# Mutating a nanobody against bacterial single-stranded DNA-binding protein

The starting design is a 123-residue nanobody that sits across the strands and adjoining loops of a bacterial single-stranded DNA-binding protein. All structures and effects reported here are computed predictions, not measurements.

Target sequence: MYQQLMLIGNLGRDPEMRYTPSGVPVTTFSVAVNKRWTGQDGAQQEKTTWFRVTAWRKTAELCNEYLRKGAKVMITGEVDASAYTAQDGAPRAALEVTARDVRFLSSATQGGEYESSSLREAPPTEEEEIPF

Starting nanobody: QVQLQESGGGLVQAGGSLRLSCTTSGFSPFFLWVSWFRQAPGEEREFVGAILLFGNETDYADSVKGRFTISRDNAKNTFYLQMNSLKTEDTAVYYCAAPGPEFDEPGRWKDYWGQGTQVTVSS

This is the structural model for those sequences.
């Protein structure tokens, strides 16, 4: 059996790395994927889908070293959905991704998107800047 | 919310065996590993062993290697600590713990802990 998810988005905050008791590195971070469209009444609409990404071993080390809040990333991997109860009692879902591959799409950078803004909850879509 | 619950503690004579269980309640697909810790009165909590959920790799503190074994149920909701050849030094409250996501702050770790179960080894 096979499953693959590909996504492009921006980190919501800095990654967090830990080591297992046996010393295996693992890094987690969140990625926002934005969608925009024009609604029936002509109003601009926007939806953000959040993914929780886990990377292991060398990929974990690279993510922790090179990613930071606002960084643009392409991820391929496997996705699972989970349900939990939020603090307000509402049921919520989480989209959990185990990264197989991570590509860092932010350029070397200067005062870029992560230093100049607090707009990390709804990063814009930047597909035209992603040559594969 | 997600909770861990230990069971199986009790009184046992030195040289004996005991099996602890750690049952996860709620929803737990994202625990990356499950660890056992123990704390004796007046001591700091110490690492006993862990099992990675992917690949079932295990690791143990030197003080328990060869005597303790960690395993998981096929249903994935229960983890066991099999303790053999128990010594009086193994007397402690035993805790299971698992790092997982902070659901209200995506991308952050949260440590989930059980309430603990007492193990007492008499000579």
């Amino acid at each position: 059996m096979y499953q693959q998810l590909m996504l492009i988005g921006n980190l919501g905050r800095d990654p967090e790395m830990r080591y297992t008791p046996s010393g295996v590195p693992v890094t987690t971070f969140s990625v926002a994927v934005n969608k925009r469209w024009t609604g029936q009444d002509g109003a601009q609409q926007e939806k953000t889908t959040w993914f929780r990404v886990t990377a292991w071993r060398k990929t974990a080390e690279l993510c922790n070293e090179y990613l930071r809040k606002g960084a643009k990333v392409m991820i391929t991997g496997e996705v699972d959905a989970s349900a939990y109860t939020a603090q307000d009692g509402a049921p919520r879902a989480a989209l959990e991704v185990t990264a197989r591959d991570v590509r860092f799409l932010s350029s070397a950078t200067q005062g870029g998107e992560y230093e100049s803004s607090s707009l990390r909850e709804a990063p814009p879509t930047e597909e035209e800047e992603i040559p594969f | 919310q997600v909770q861990l619950q230990e069971s199986g503690g009790g009184l046992v004579q030195a040289g004996g065996s005991l099996r602890l269980s750690c049952t996860t309640s709620g929803f737990s697909p994202f625990f990356l590993w499950v660890s056992w810790f123990r704390q004796a009165p007046g001591e700091e909590r110490e690492f006993v062993g862990a099992i990675l959920l992917f690949g079932n790799e295990t690791d143990y503190a030197d003080s328990v290697k060869g005597r303790f074994t960690i395993s998981r149920d096929n249903a994935k909701n229960t983890f066991y600590l099999q303790m053999n050849s128990l010594k009086t030094e193994d007397t402690a409250v035993y805790y299971c713990a698992a790092p997982g996501p902070e659901f209200d702050e995506p991308g952050r770790w949260k440590d989930y802990w059980g309430q603990g179960t007492q193990v007492t080894v008499s000579s």

Numbering is sequential along each chain, not by an antibody scheme. In CDR1, W33 rests against target Y19, T20, P21 and V26, while F54 in CDR2 meets target W56. From CDR3, W109 lies over target E16, R18, V26 and T28, and D111 forms a salt bridge with target R18.

## Round 1: W33H and G107L

Carrying W33H and G107L, the nanobody is predicted to bind more weakly than the starting design. It cannot be placed reliably, so any explanation is tentative: histidine offers less surface than tryptophan, and leucine may crowd the spot where the G107 backbone hydrogen-bonds to target T28.

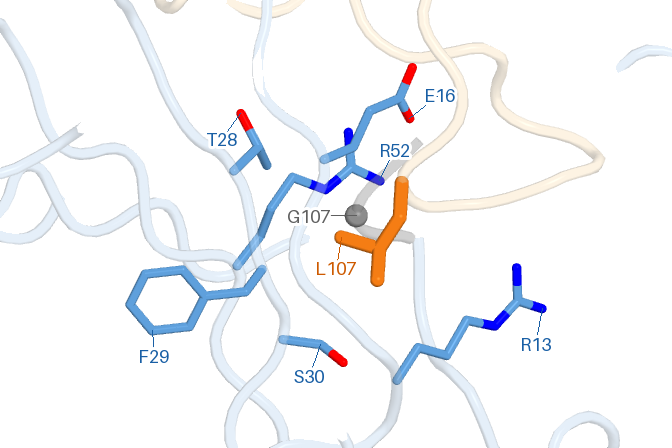
G107L near target R13, T28 and R52, with the old side chain gray, the new one orange and target residues blue. Here and below, any dashes link polar atoms that lie close in one sampled model; the text goes by what most predictions agree on, which may be fewer bonds.

## Round 2: F54Q and W109L

For the F54Q and W109L variant, predicted affinity rises sharply over the starting design. Q54 still lies against target W56 and adds a hydrogen bond that a phenyl ring cannot supply. L109 gives up target V26, but its backbone now bonds to target R18 as well as E16. Either change could account for the gain, and both are carried forward.

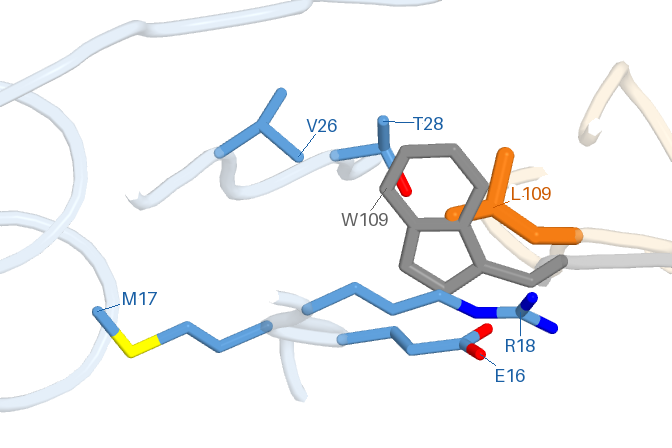
W109L among target E16, R18, V26 and T28.

## Round 3: F27I and D111E

If F27I and D111E are applied, binding is expected to drop far below that of the best design so far, and the pose becomes uncertain. Isoleucine removes a ring that meets target A83 and Y84, while the longer glutamate may misalign the salt bridge to target R18.

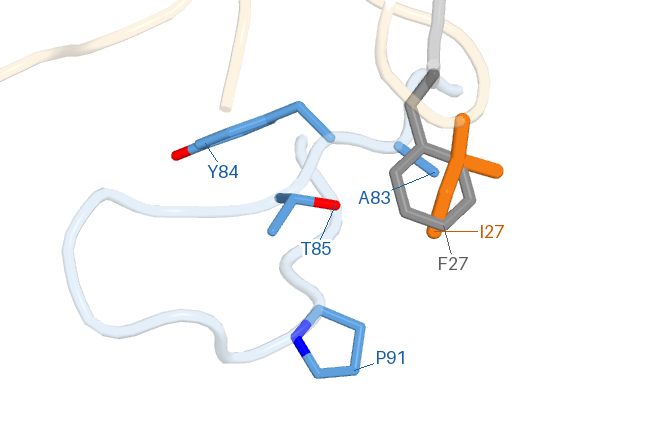
F27I beside target A83, Y84 and T85.

## Round 4: D104L and K110D

In predicted binding, D104L with K110D is a large step backward. The original residues only graze target Q87 and R18, respectively. After mutation the nanobody shifts, L104 meets target T28, and binder P101 and F103 lose target R52 and Y84. D110 finds no stable partner. Altering these charges may rearrange CDR3.

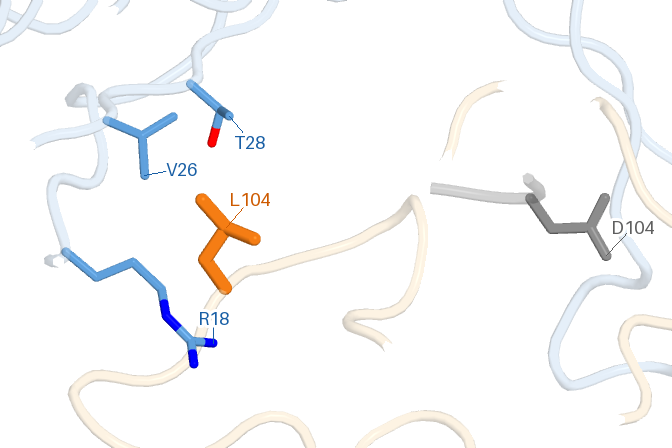
D104L near target R18, V26 and T28, with the old binder laid onto the new pose.

## Round 5: F30S and L52Y

With F30S and L52Y, the nanobody is modelled as a weaker binder than the best design so far. The small serine loses most of the contact with target E96. Y52 keeps target T20 and hydrogen-bonds to S22, but leaves W56. Lost packing at either site could outweigh the new bond.

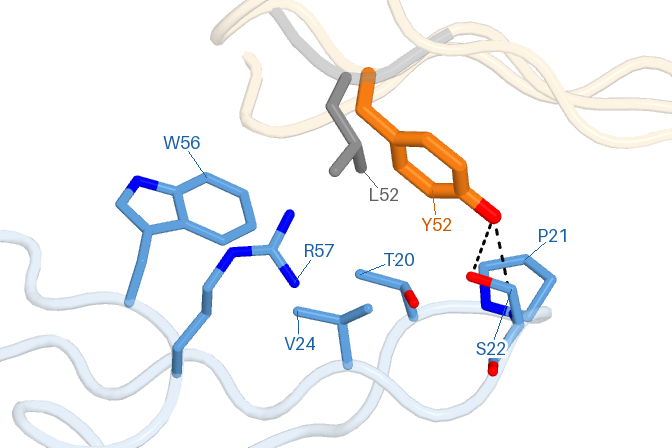
L52Y among target T20, S22, V24 and W56.

## Round 6: W33K and P106Y

For W33K with P106Y, computed affinity falls steeply, and no dependable pose emerges. A flexible, charged lysine probably cannot replace the broad indole against target Y19 to P21. P106 touches the target only lightly, but replacing it may also disturb CDR3.

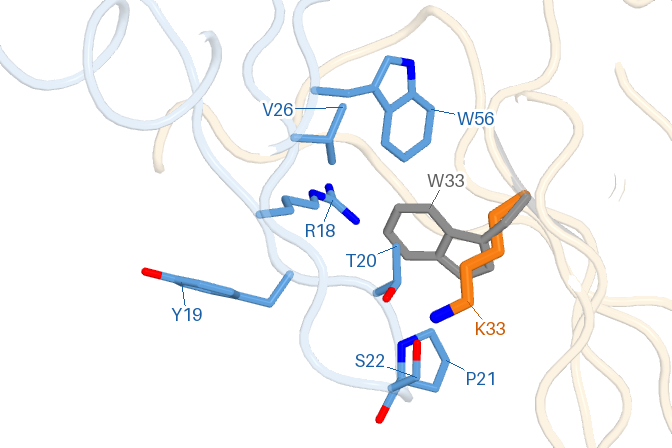
W33K near target Y19, T20, P21 and V26, with the variant laid onto the earlier pose.

## Round 7: G55I and P99V

If G55I and P99V are introduced, binding is predicted to go up. Where glycine makes no lasting contact, I55 sets a hydrophobic side chain against target W56, and neighbouring Q54 gains target T54 and a hydrogen bond to T98. V99, like proline, only brushes target R18. The contacts point to G55I without isolating it, and both mutations are kept.

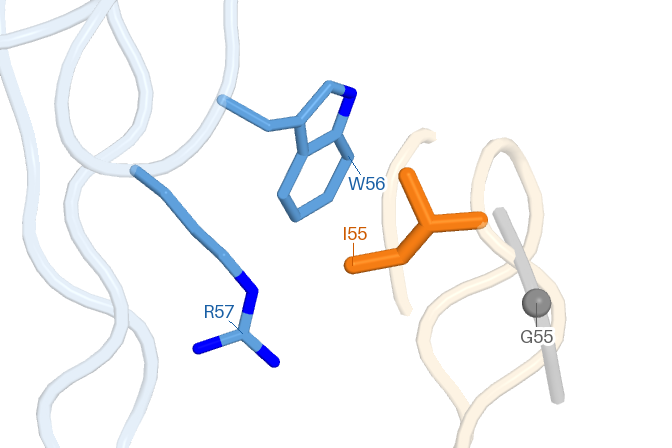
G55I beside target W56 and R57.

## Round 8: D59Y and P106G

In modelled binding, D59Y with P106G is neither a gain nor a loss. Y59 trades a hydrogen bond to target S22 for one to R57 and reaches V24, while G106 loses faint contacts. New backbone bonds to target A83 and T85 may offset packing lost elsewhere. The pair is not retained.

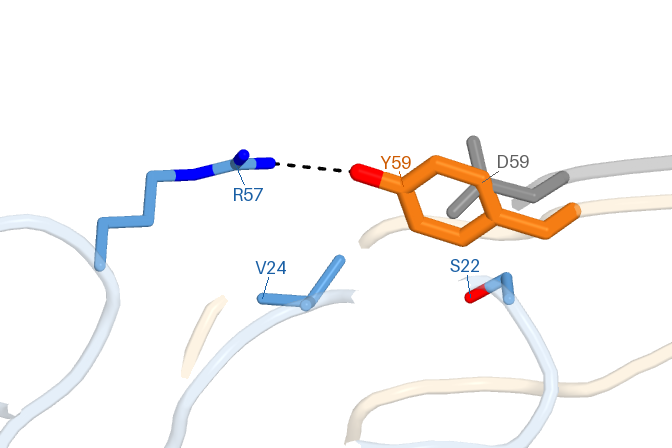
D59Y among target S22, V24 and R57.

## Round 9: F27V and F103S

Carrying F27V and F103S, the nanobody is expected to bind much like the best design so far, which stays unchanged. V27 keeps target A83 but loses Y84, which S103 still touches, and binder F30 gains target S82. Neither replaced ring seems essential here.

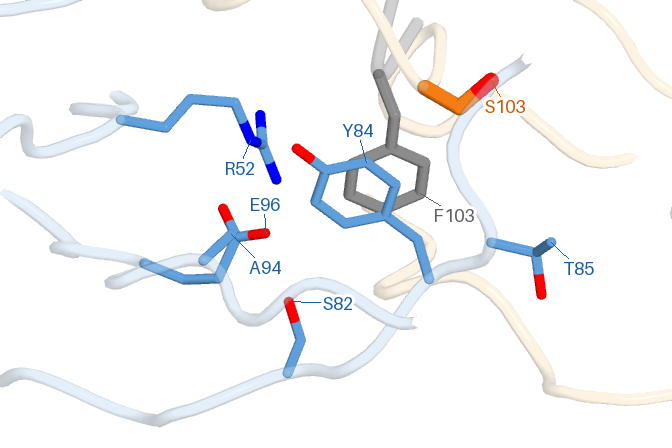
F103S near target S82, Y84 and A94.

## Round 10: P29G and P101Y

For the P29G and P101Y variant, predicted affinity rises. Binder position 29 has no persistent contact before or after. Y101 meets target R52 as proline does, and its aromatic ring may better suit the flat guanidinium group. Binder L32, F103 and D104 gain target V26, S82 and A86, respectively, although F27 disengages. Removing the prolines may let the loops resettle. Both mutations are carried forward.

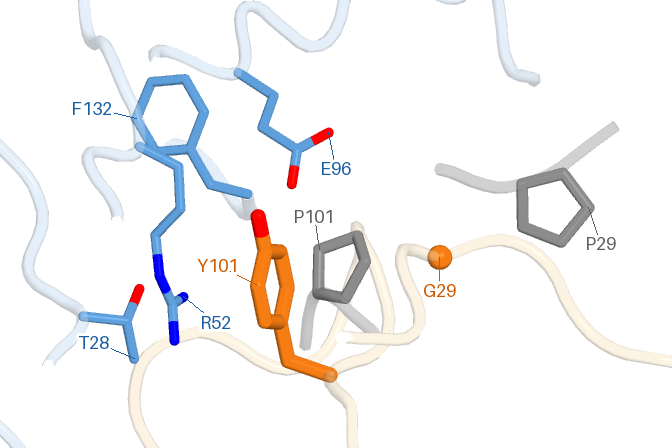
P101Y and P29G, with target T28, R52 and E96.

## Round 11: E105R and D111T

If E105R and D111T are applied, binding is expected to go down. Neutral T111 cannot maintain the salt bridge with target R18, and R105 loses a marginal contact with target Q87. The missing charge pair is the likelier cause.

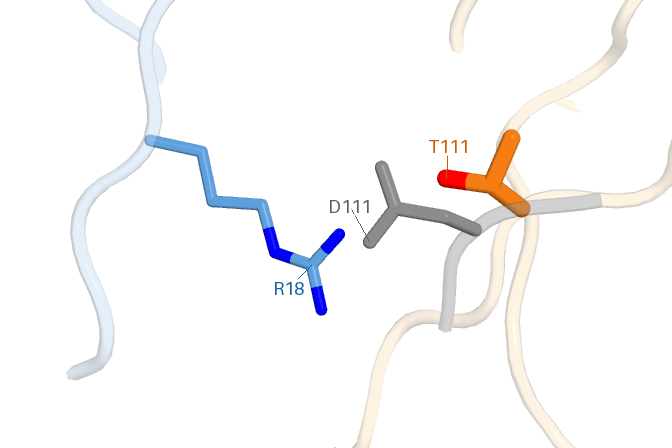
D111T beside target R18.

## Round 12: Y101M and P106L

In predicted binding, Y101M with P106L is a step backward. M101 touches target T28 and R52, and the mutated residues gain backbone hydrogen bonds to target R52 and R13. These gains do not explain the decline, which may instead reflect binder L32, W33 and D104 losing target V26, R18 and A86.

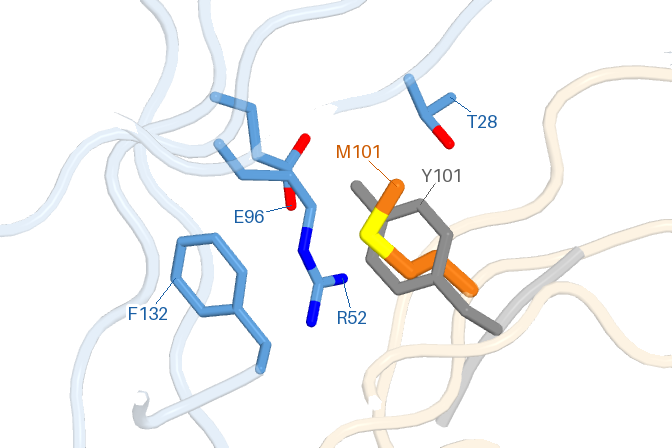
Y101M among target T28, R52 and E96.

## Round 13: S28D and E105K

With S28D and E105K, the nanobody is predicted to bind about as well as the best design so far. D28 settles closer against target Y84, while K105 only skims target Q87 and the C-terminus. Such peripheral contact may explain why the charge reversal is tolerated. Neither mutation is kept.

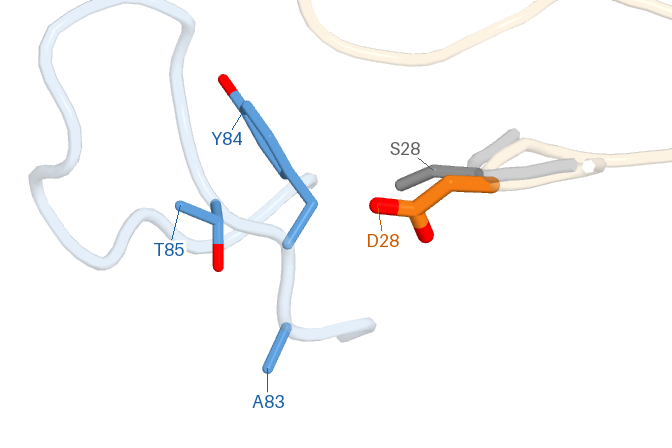
S28D beside target A83, Y84 and T85.

## Round 14: F30S and L109W

For F30S with L109W, computed affinity stays level, and the pair is set aside. S30 replaces packing against target E96 with a hydrogen bond. The restored W109 covers more surface and bonds to target T28, but loses the backbone bond to target R18. These exchanges may roughly cancel.

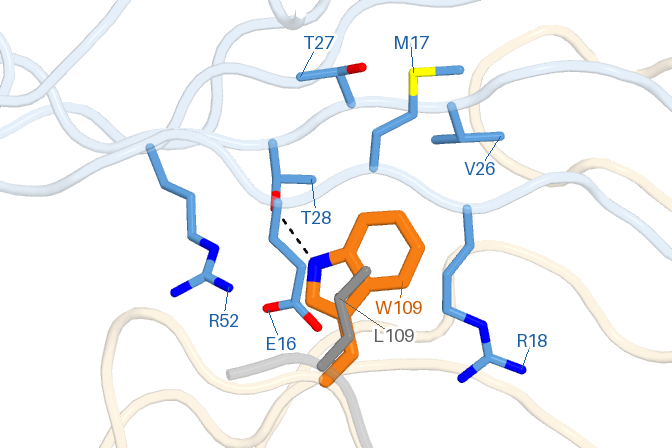
L109W among target E16, M17, R18, V26 and T28.

## Round 15: L52V and D104M

If L52V and D104M are introduced, modelled binding goes down. The shorter V52 keeps target W56 but no longer reaches T20 or V24. M104 remains against target Q87, yet loses both the hydrogen bond to its backbone and the contact with target A86. Either loss could be responsible.

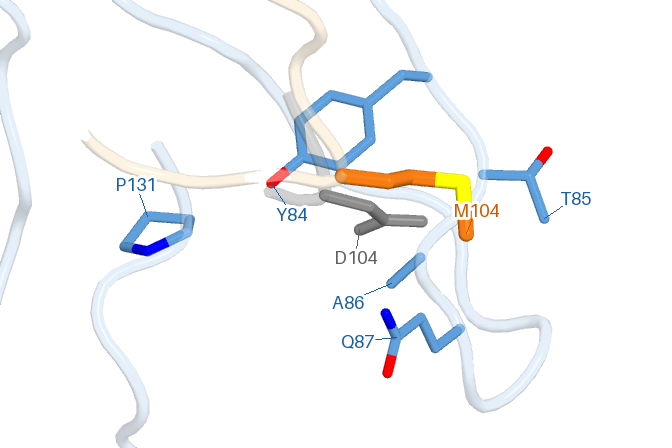
D104M near target Y84, A86 and Q87.

## Round 16: Y101P and D104E

In terms of predicted binding, Y101P with D104E falls behind the best design so far. Proline still meets target R52, but binder L32 and W33 again lose target V26 and R18. E104 preserves the charge without the bond to the target Q87 backbone, suggesting that side-chain length matters.

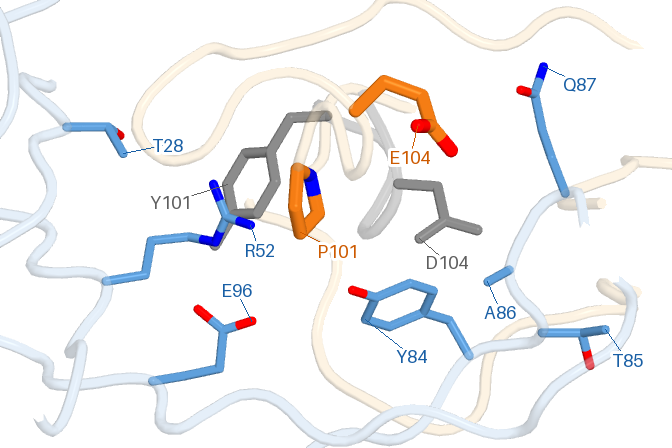
D104E and Y101P, with target R52, A86 and Q87.

## Round 17: Y101L and P106Q

Carrying Y101L and P106Q, the nanobody is expected to be a weaker binder. L101 exchanges packing against target R52 for a backbone hydrogen bond, and Q106 finds no lasting partner. The pose moves, and binder L32, W33 and F103 each lose a contact, consistent with tyrosine helping to seat the nanobody.

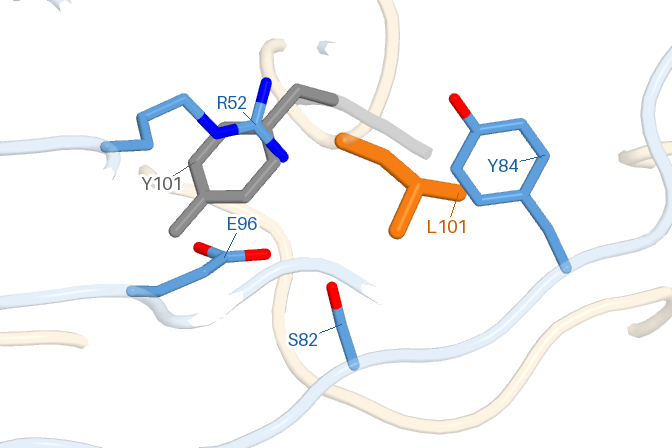
Y101L near target R52, S82, Y84 and E96, with the old binder laid onto the new pose.

## The resulting design and what the target favors

The best design overall comes from round 10 and carries P29G, F54Q, G55I, P99V, P101Y and W109L. It is predicted to bind far better than the starting design, with a confidently modelled interface.

Final nanobody: QVQLQESGGGLVQAGGSLRLSCTTSGFSGFFLWVSWFRQAPGEEREFVGAILLQINETDYADSVKGRFTISRDNAKNTFYLQMNSLKTEDTAVYYCAAVGYEFDEPGRLKDYWGQGTQVTVSS

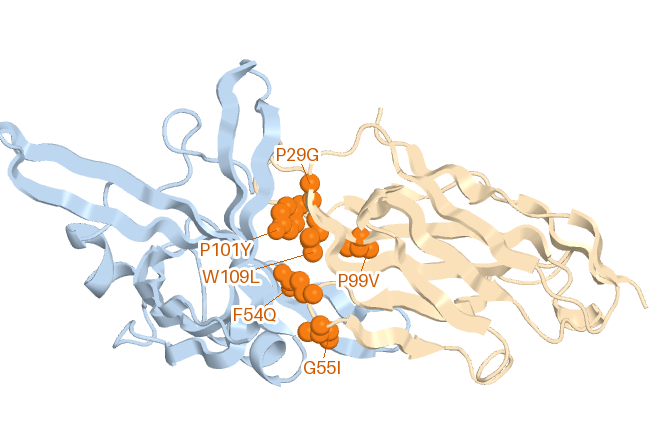
The final complex, with the target pale blue, the binder pale orange and side chains that differ from the start as orange spheres.

Because the mutations come in pairs, individual preferences are inferences. Around target Y19 to V26, the predictions favor broad hydrophobic cover from binder W33 and L52, supported by L32 and framework F37 and F47. At target W56 they favor a hydrogen-bonding Q54 beside a hydrophobic I55. Target arginines suit an aromatic or acidic partner: binder Y101 against R52, D111 paired with R18, and E57 with R57. A short aspartate at binder position 104 bonds to the target Q87 backbone, while position 109 supplies backbone bonds and packing with either leucine or tryptophan.

The predictions disfavor variants that put a polar or charged residue in place of binder W33, resize L52, remove the ring from Y101, or replace D104 or D111, even with glutamate. New contacts appear to help little when they cost the packing that already seats the three loops.